Client: One aspartate stands out on the target's helical face, reached by both CDR1 and CDR2 of my nanobody. The target is a carrier domain-containing protein from Actinomycetes.

Target sequence: MSENDRVLVDALTDLVRRTAYQICGEQPGVPQPEQLSDLDSFSVVQVLLELEKSTELMLLEELGSFRGSTFEELAENIVEIARDRNATPELAGRVRDLASSDQAPSA

Starting nanobody: QVQLVESGGGLVQAGGSLRLSCAASGFIGGISVMYWYRQAPGKEREWVAAISTRTGSTEYADSVKGRFTISRDNAKNTVYLQMNSLKPEDTAVYYCYVFFDGDYWGQGTQVTVSA

Predicted structure:
Amino acid sequence: MSENDRVLVDALTDLVRRTAYQICGEQPGVPQPEQLSDLDSFSVVQVLLELEKSTELMLLEELGSFRGSTFEELAENIVEIARDRNATPELAGRVRDLASSDQAPSA
Amino acid sequence: QVQLVESGGGLVQAGGSLRLSCAASGFIGGISVMYWYRQAPGKEREWVAAISTRTGSTEYADSVKGRFTISRDNAKNTVYLQMNSLKPEDTAVYYCYVFFDGDYWGQGTQVTVSA
Repeated sequence: MSENDRVLVDALTDLVRRTAYQICGEQPGVPQPEQLSDLDSFSVVQVLLELEKSTELMLLEELGSFRGSTFEELAENIVEIARDRNATPELAGRVRDLASSDQAPSA
Repeated sequence: QVQLVESGGGLVQAGGSLRLSCAASGFIGGISVMYWYRQAPGKEREWVAAISTRTGSTEYADSVKGRFTISRDNAKNTVYLQMNSLKPEDTAVYYCYVFFDGDYWGQGTQVTVSA
């Protein structure tokens, strides 16, 4: 895996984790997950749908056979999908754009 | 309590160098990537550099590649931005940033590069 892909995988790991936290946090009585496999199948689908919006990749279609348990494992698969489509530069840019949204730093 | 604290900014002549630091504390479970952004007066904030805290792998914006180096201190949960060959257009407030369970920004450190 190239050096550029490693930063992207790690950035996507953070995005996957954040998305899982948000999806679980919206559900009464659902604890904050420590890894992806802590989520029930409904929550996993919601995480993937939200990630499709962020990444513009067809994750539900492409990850139907995904069997990993960690946020990093999912991130690695997302990067591989982007690589197969020669879209890793665009994905990296989109992830950075999410981090640089037009919010002012707190005072 | 999560915190990011930048330091090392200042006034420097074009062609000079500065080294910024960002110390992170309170991030339980680990941060995968730490970032530097900058914002010049009247402009949108822009990404400058990123480093994987796990592997040390780095990426840079095209405008700083070859002049800036991001690095980390394994023991101190701290990242650095070594800025060489500074230009007046590098003048900005520099922020460190972590994308964790939310958006976390430091307070910023001013870098001013005079002609």

Consultant: That is the target's Asp10, a helical turn from Asp14. Numbering runs sequentially along each chain, with no antibody scheme. Every structure here, and every gain, loss or tie, is a computed estimate rather than a measurement.

Client: What does serine 52 to aspartate do in the binder's CDR2?

Consultant: Predicted binding is weaker. Ser52 hydrogen-bonds to the target's Asp10, whereas the mutant has no reliable pose. Two neighbouring carboxylates would plausibly repel.

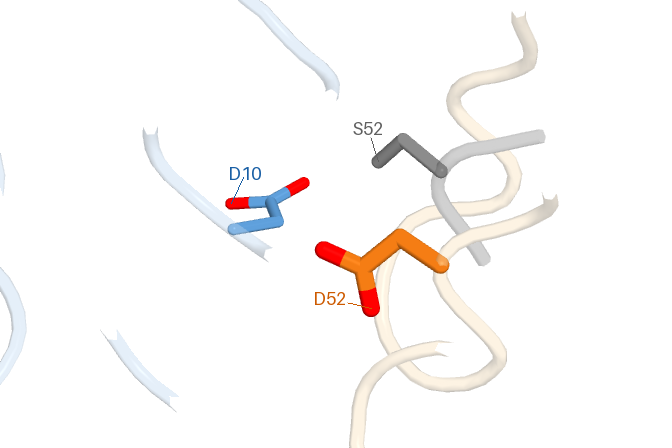
Serine 52 to aspartate beside the target's Asp10, with the old side chain gray, the new one orange and target residues blue. Throughout, dashed lines are the polar contacts of just the one model drawn; the text goes by what most predictions agree on, which may be fewer bonds.

Client: And aspartate 103 to asparagine, in CDR3?

Consultant: The score is about level. A salt bridge to the target's Arg18 gives way to hydrogen bonds with its Arg18 and Asp102, which may compensate. The starting design remains the current lead.

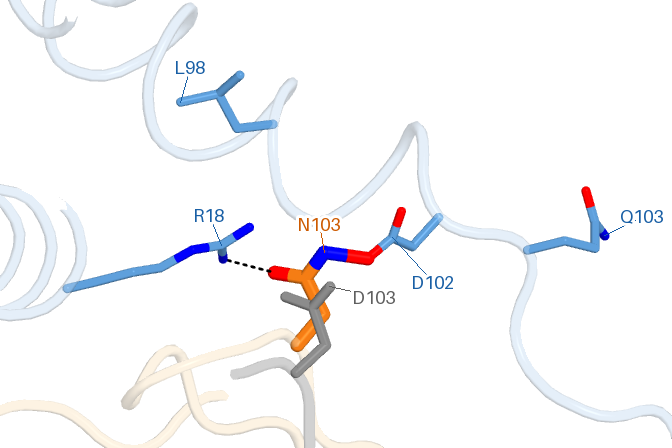
Aspartate 103 to asparagine, near the target's Arg18 and Asp102.

Client: What about valine 33 to tryptophan with arginine 54 to histidine?

Consultant: The pair is far inferior by the score. In CDR1, Val33 rests against the target's Asp10 and Ala11, while CDR2's Arg54 forms salt bridges with its Asp10 and Glu72. The mutant cannot be placed confidently. Tryptophan may be too bulky, but neither mutation is isolated.

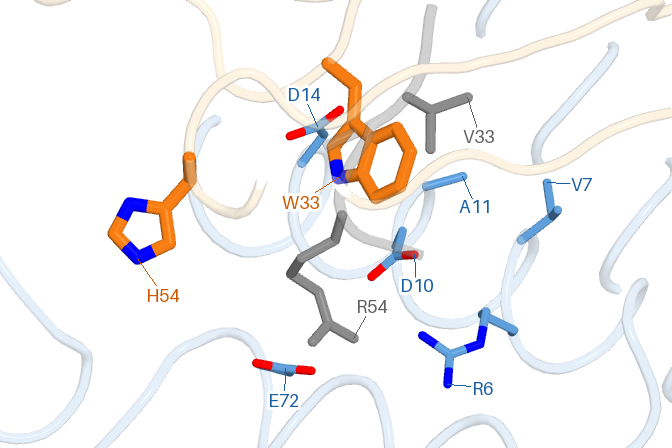
Valine 33 to tryptophan and arginine 54 to histidine, with the target's Asp10, Ala11 and Glu72.

Client: Threonine 55 to arginine?

Consultant: Predicted binding is essentially unchanged. This CDR2 threonine only grazes the target. Arginine gains salt bridges to the target's Asp10 and Glu72 but lies against its positive Arg6, perhaps cancelling the benefit.

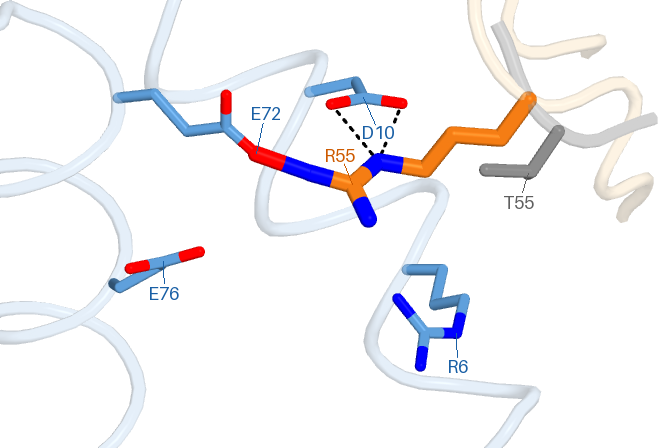
Threonine 55 to arginine, among the target's Arg6, Asp10 and Glu72.

Client: How does phenylalanine 99 to tyrosine fare?

Consultant: It is expected neither to help nor to hurt. The CDR3 ring still meets the target's Asp14 and Arg18 but leaves Leu15, and the binder's Tyr37 loses the target's Ser100. The added hydroxyl brings no evident benefit.

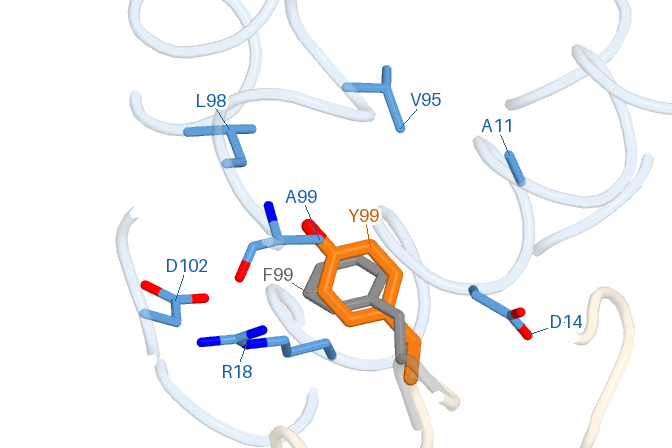
Phenylalanine 99 to tyrosine, beside the target's Asp14 and Arg18.

Client: Threonine 58 to serine?

Consultant: The score hardly moves. Either CDR2 residue just brushes the target's Asn4 and Val7, so the lost methyl probably contributes little.

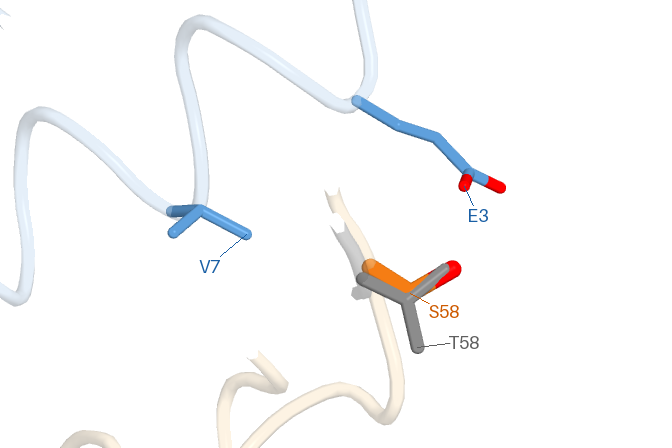
Threonine 58 to serine, near the target's Glu3 and Val7.

Client: What happens with serine 52 to threonine?

Consultant: Predicted binding is stronger, and this becomes the current lead. The hydrogen bond to the target's Asp10 is replaced by packing against Arg6, Val7 and Asp10. An extra methyl seems to fill the space without adding charge.

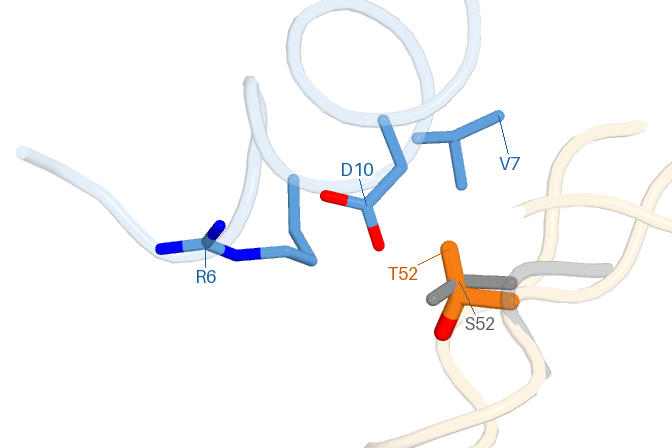
Serine 52 to threonine, against the target's Arg6, Val7 and Asp10.

Client: And isoleucine 31 to valine, in CDR1?

Consultant: That mutant is superior by the score, so Val31 joins Thr52 in the current lead. Isoleucine skims the target's Asp14, and valine skims Asp14 and Arg17. Such faint contacts don't explain the gain.

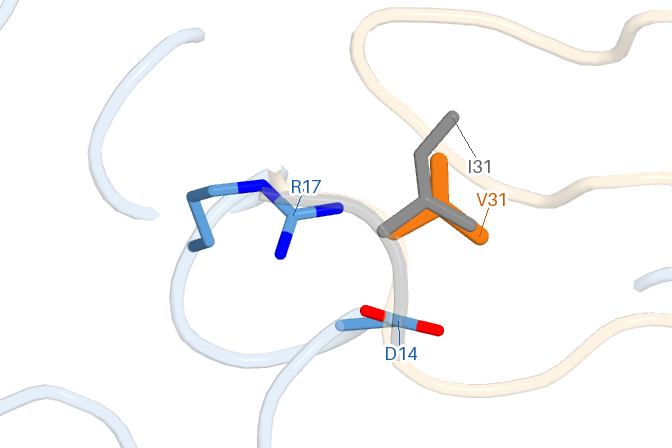
Isoleucine 31 to valine, near the target's Asp14 and Arg17.

Client: Valine 33 to tyrosine?

Consultant: It is expected to hurt badly. Valine fits against the target's Asp10 and Ala11, with a backbone hydrogen bond to Asp14. With tyrosine no trustworthy pose emerges, suggesting too little room for a ring.

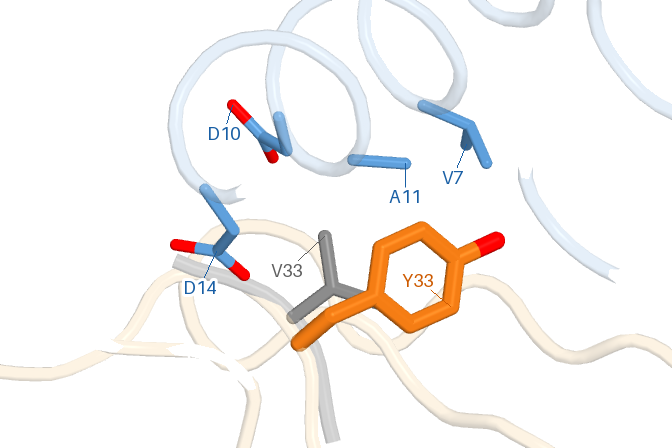
Valine 33 to tyrosine, facing the target's Asp10, Ala11 and Asp14.

Client: What of phenylalanine 100 to glycine, in CDR3?

Consultant: Predicted binding stays about the same. The ring's contact with the target's Arg17 goes, but the binder's Gly100 and Gly102 make backbone hydrogen bonds to its Arg18, possibly offsetting the loss. The current lead keeps Phe100.

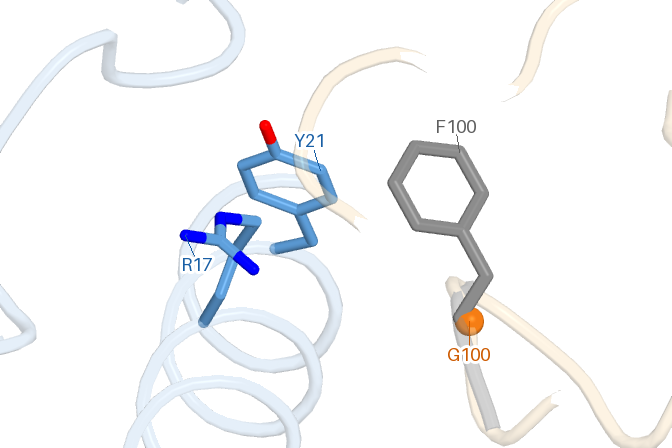
Phenylalanine 100 to glycine, by the target's Arg17 and Tyr21.

Client: Arginine 54 to lysine?

Consultant: The two are comparable by the score. In the current lead, Arg54 pairs with the target's Glu72 but sits near its Arg6. Lysine holds no lasting contact, so an attraction and a repulsion may vanish together.

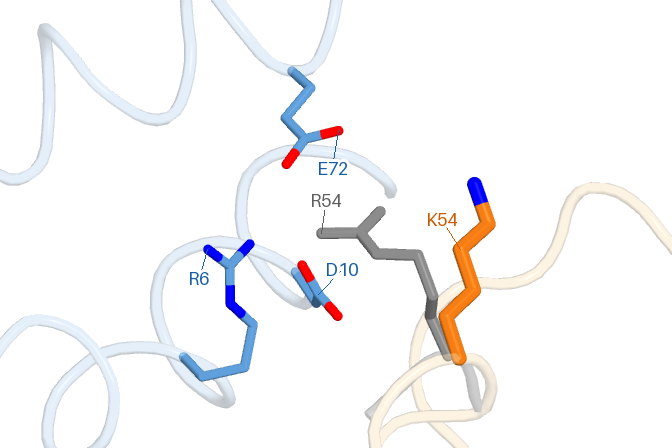
Arginine 54 to lysine, with the target's Arg6, Asp10 and Glu72.

Client: And threonine 52 to histidine together with arginine 54 to lysine?

Consultant: Predicted binding is much weaker. No dependable pose remains to preserve Thr52's packing on the target's Arg6, Val7 and Asp10. Since lysine alone is neutral, histidine is the likely cause, perhaps through crowding.

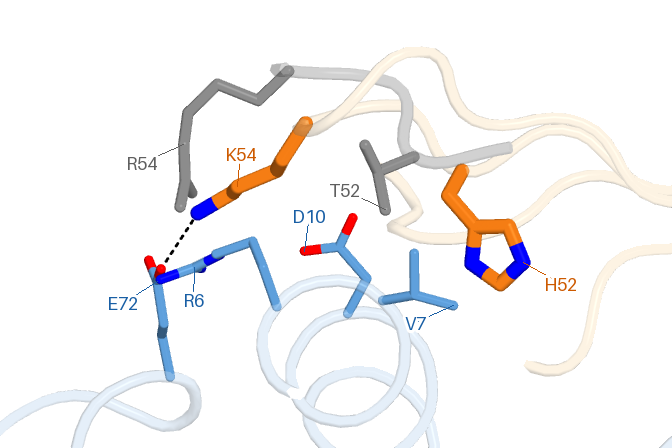
Threonine 52 to histidine and arginine 54 to lysine, near the target's Arg6, Val7, Asp10 and Glu72.

Client: Glycine 30 to glutamate with valine 33 to leucine?

Consultant: This CDR1 mutant is markedly inferior by the score. Glu30 loses glycine's backbone hydrogen bond to the target's Arg17, although the binder's Phe100 gains one. Leu33 still touches the target's Asp10 and Ala11, but binder residues 32 and 33 both lose backbone bonds to its Asp14. The loop may be displaced, and either mutation could be responsible.

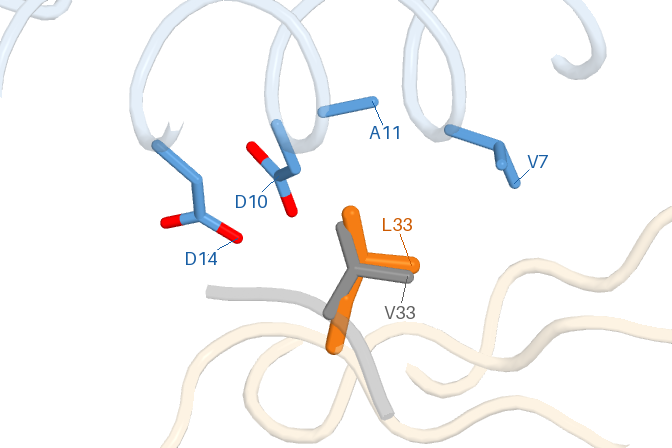
Valine 33 to leucine, beside the target's Asp10, Ala11 and Asp14.

Client: Arginine 54 to glutamine?

Consultant: No real change in binding is predicted. Like lysine, glutamine gives up the salt bridge to the target's Glu72 and the proximity to its Arg6. Positive charge here appears optional, though the current lead retains arginine.

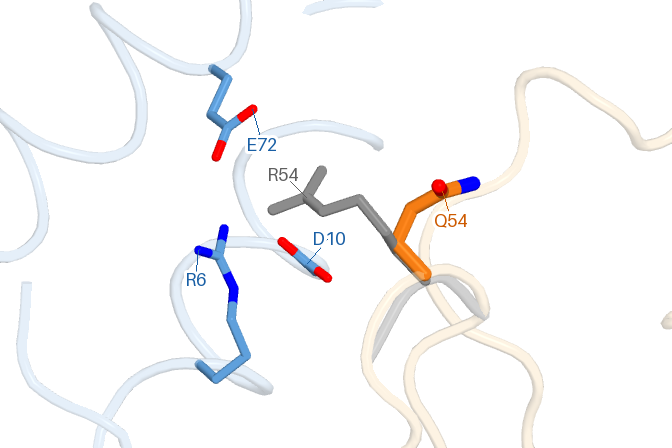
Arginine 54 to glutamine, near the target's Arg6, Asp10 and Glu72.

Client: How about aspartate 103 to glutamate?

Consultant: The mutation is expected to hurt. The longer side chain loses the salt bridge to the target's Arg18 and lies near its Asp102. Given that asparagine is tolerated, the trouble is probably an unpaired negative charge beside another.

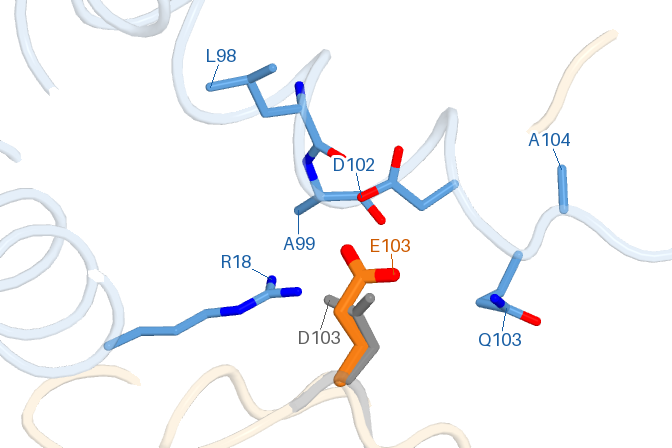
Aspartate 103 to glutamate, with the target's Arg18 and Asp102.

Client: Serine 32 to leucine, in CDR1?

Consultant: Predicted binding is stronger, making this the current lead. Serine's side-chain hydrogen bond to the target's Asp14 goes, but the backbone bond stays, and packing extends from Asp10 to Thr13 and Asp14. The binder's Arg54 also regains its salt bridge to Asp10. Broader coverage of the helix plausibly outweighs the lost bond.

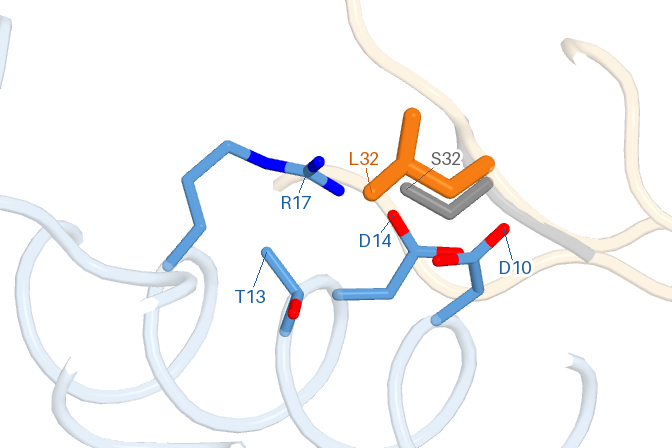
Serine 32 to leucine, along the target's Asp10, Thr13 and Asp14.

Client: What about phenylalanine 99 to isoleucine plus aspartate 103 to methionine?

Consultant: Together they are expected to help, and both enter the current lead. Ile99 keeps the contact with the target's Asp14 and the backbone bond to Arg17, while exchanging Leu15 and Val95 for Arg18. Met103 trades the Arg18 salt bridge for nonpolar contact with the target's Leu98. Removing an acid near the target's Asp102 may matter, but the credit cannot be divided.

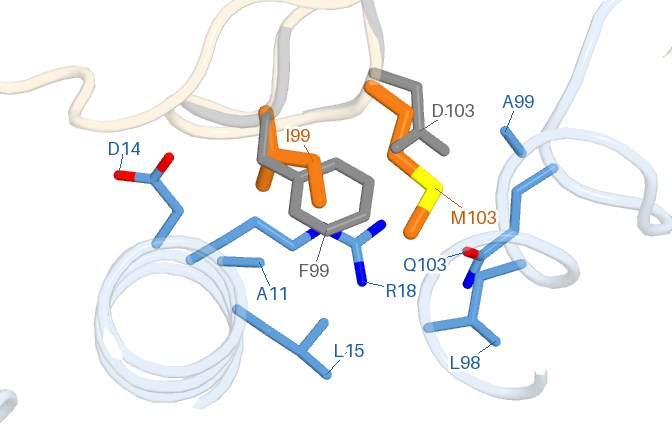
Phenylalanine 99 to isoleucine and aspartate 103 to methionine, with the target's Asp14, Arg18 and Leu98.

Client: And leucine 32 to aspartate?

Consultant: It is inferior by the score. The backbone bond to the target's Asp14 survives, but side-chain packing shrinks to Asp10, and the new charge sits close to Asp14, a likely repulsion. The binder's Phe100 also loses its backbone bond to the target's Arg17. Leucine stays.

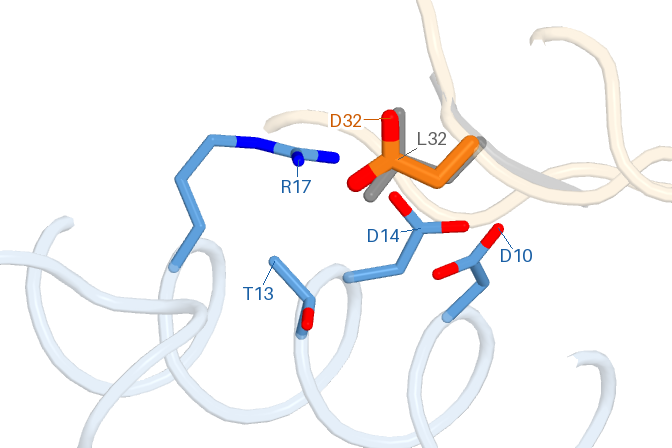
Leucine 32 to aspartate, near the target's Asp10, Thr13, Asp14 and Arg17.

Client: Which design comes out best overall?

Consultant: The one carrying Val31, Leu32, Thr52, Ile99 and Met103. It is far superior to the start by the score, with a confidently modelled interface.

Its sequence: QVQLVESGGGLVQAGGSLRLSCAASGFIGGVLVMYWYRQAPGKEREWVAAITTRTGSTEYADSVKGRFTISRDNAKNTVYLQMNSLKPEDTAVYYCYVIFDGMYWGQGTQVTVSA

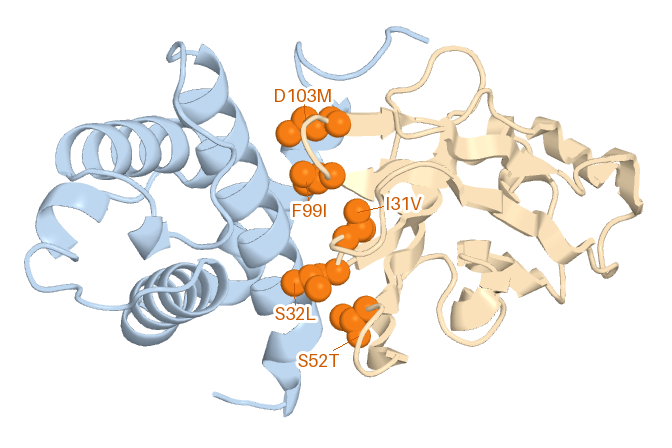
The whole final complex, with the target pale blue, the binder pale orange and side chains that differ from the start as orange spheres.

Client: So what does this target want from a binder?

Consultant: The predictions favor close, uncharged packing around the target's Asp10 and Asp14, supported by backbone hydrogen bonds to Asp14 and Arg17. On the binder, that means leucine at 32, compact valine at 33 and threonine at 52, with valine preferred at 31 for unclear reasons. In CDR3 they favor the nonpolar pair Ile99 and Met103, reaching the target's Arg18 and Leu98. The binder's Tyr37, Trp47 and Glu59 engage the target's Arg96 in both the starting and final models, though their importance is untested.

Binder positions 54, 55, 58 and 100 tolerate the single mutations tried, and extra salt bridges beside the target's Arg6 bring no predicted gain. The predictions argue against aspartate at binder positions 32 or 52, glutamate at 103, and rings at 33 and probably 52, where space against the helix appears tight.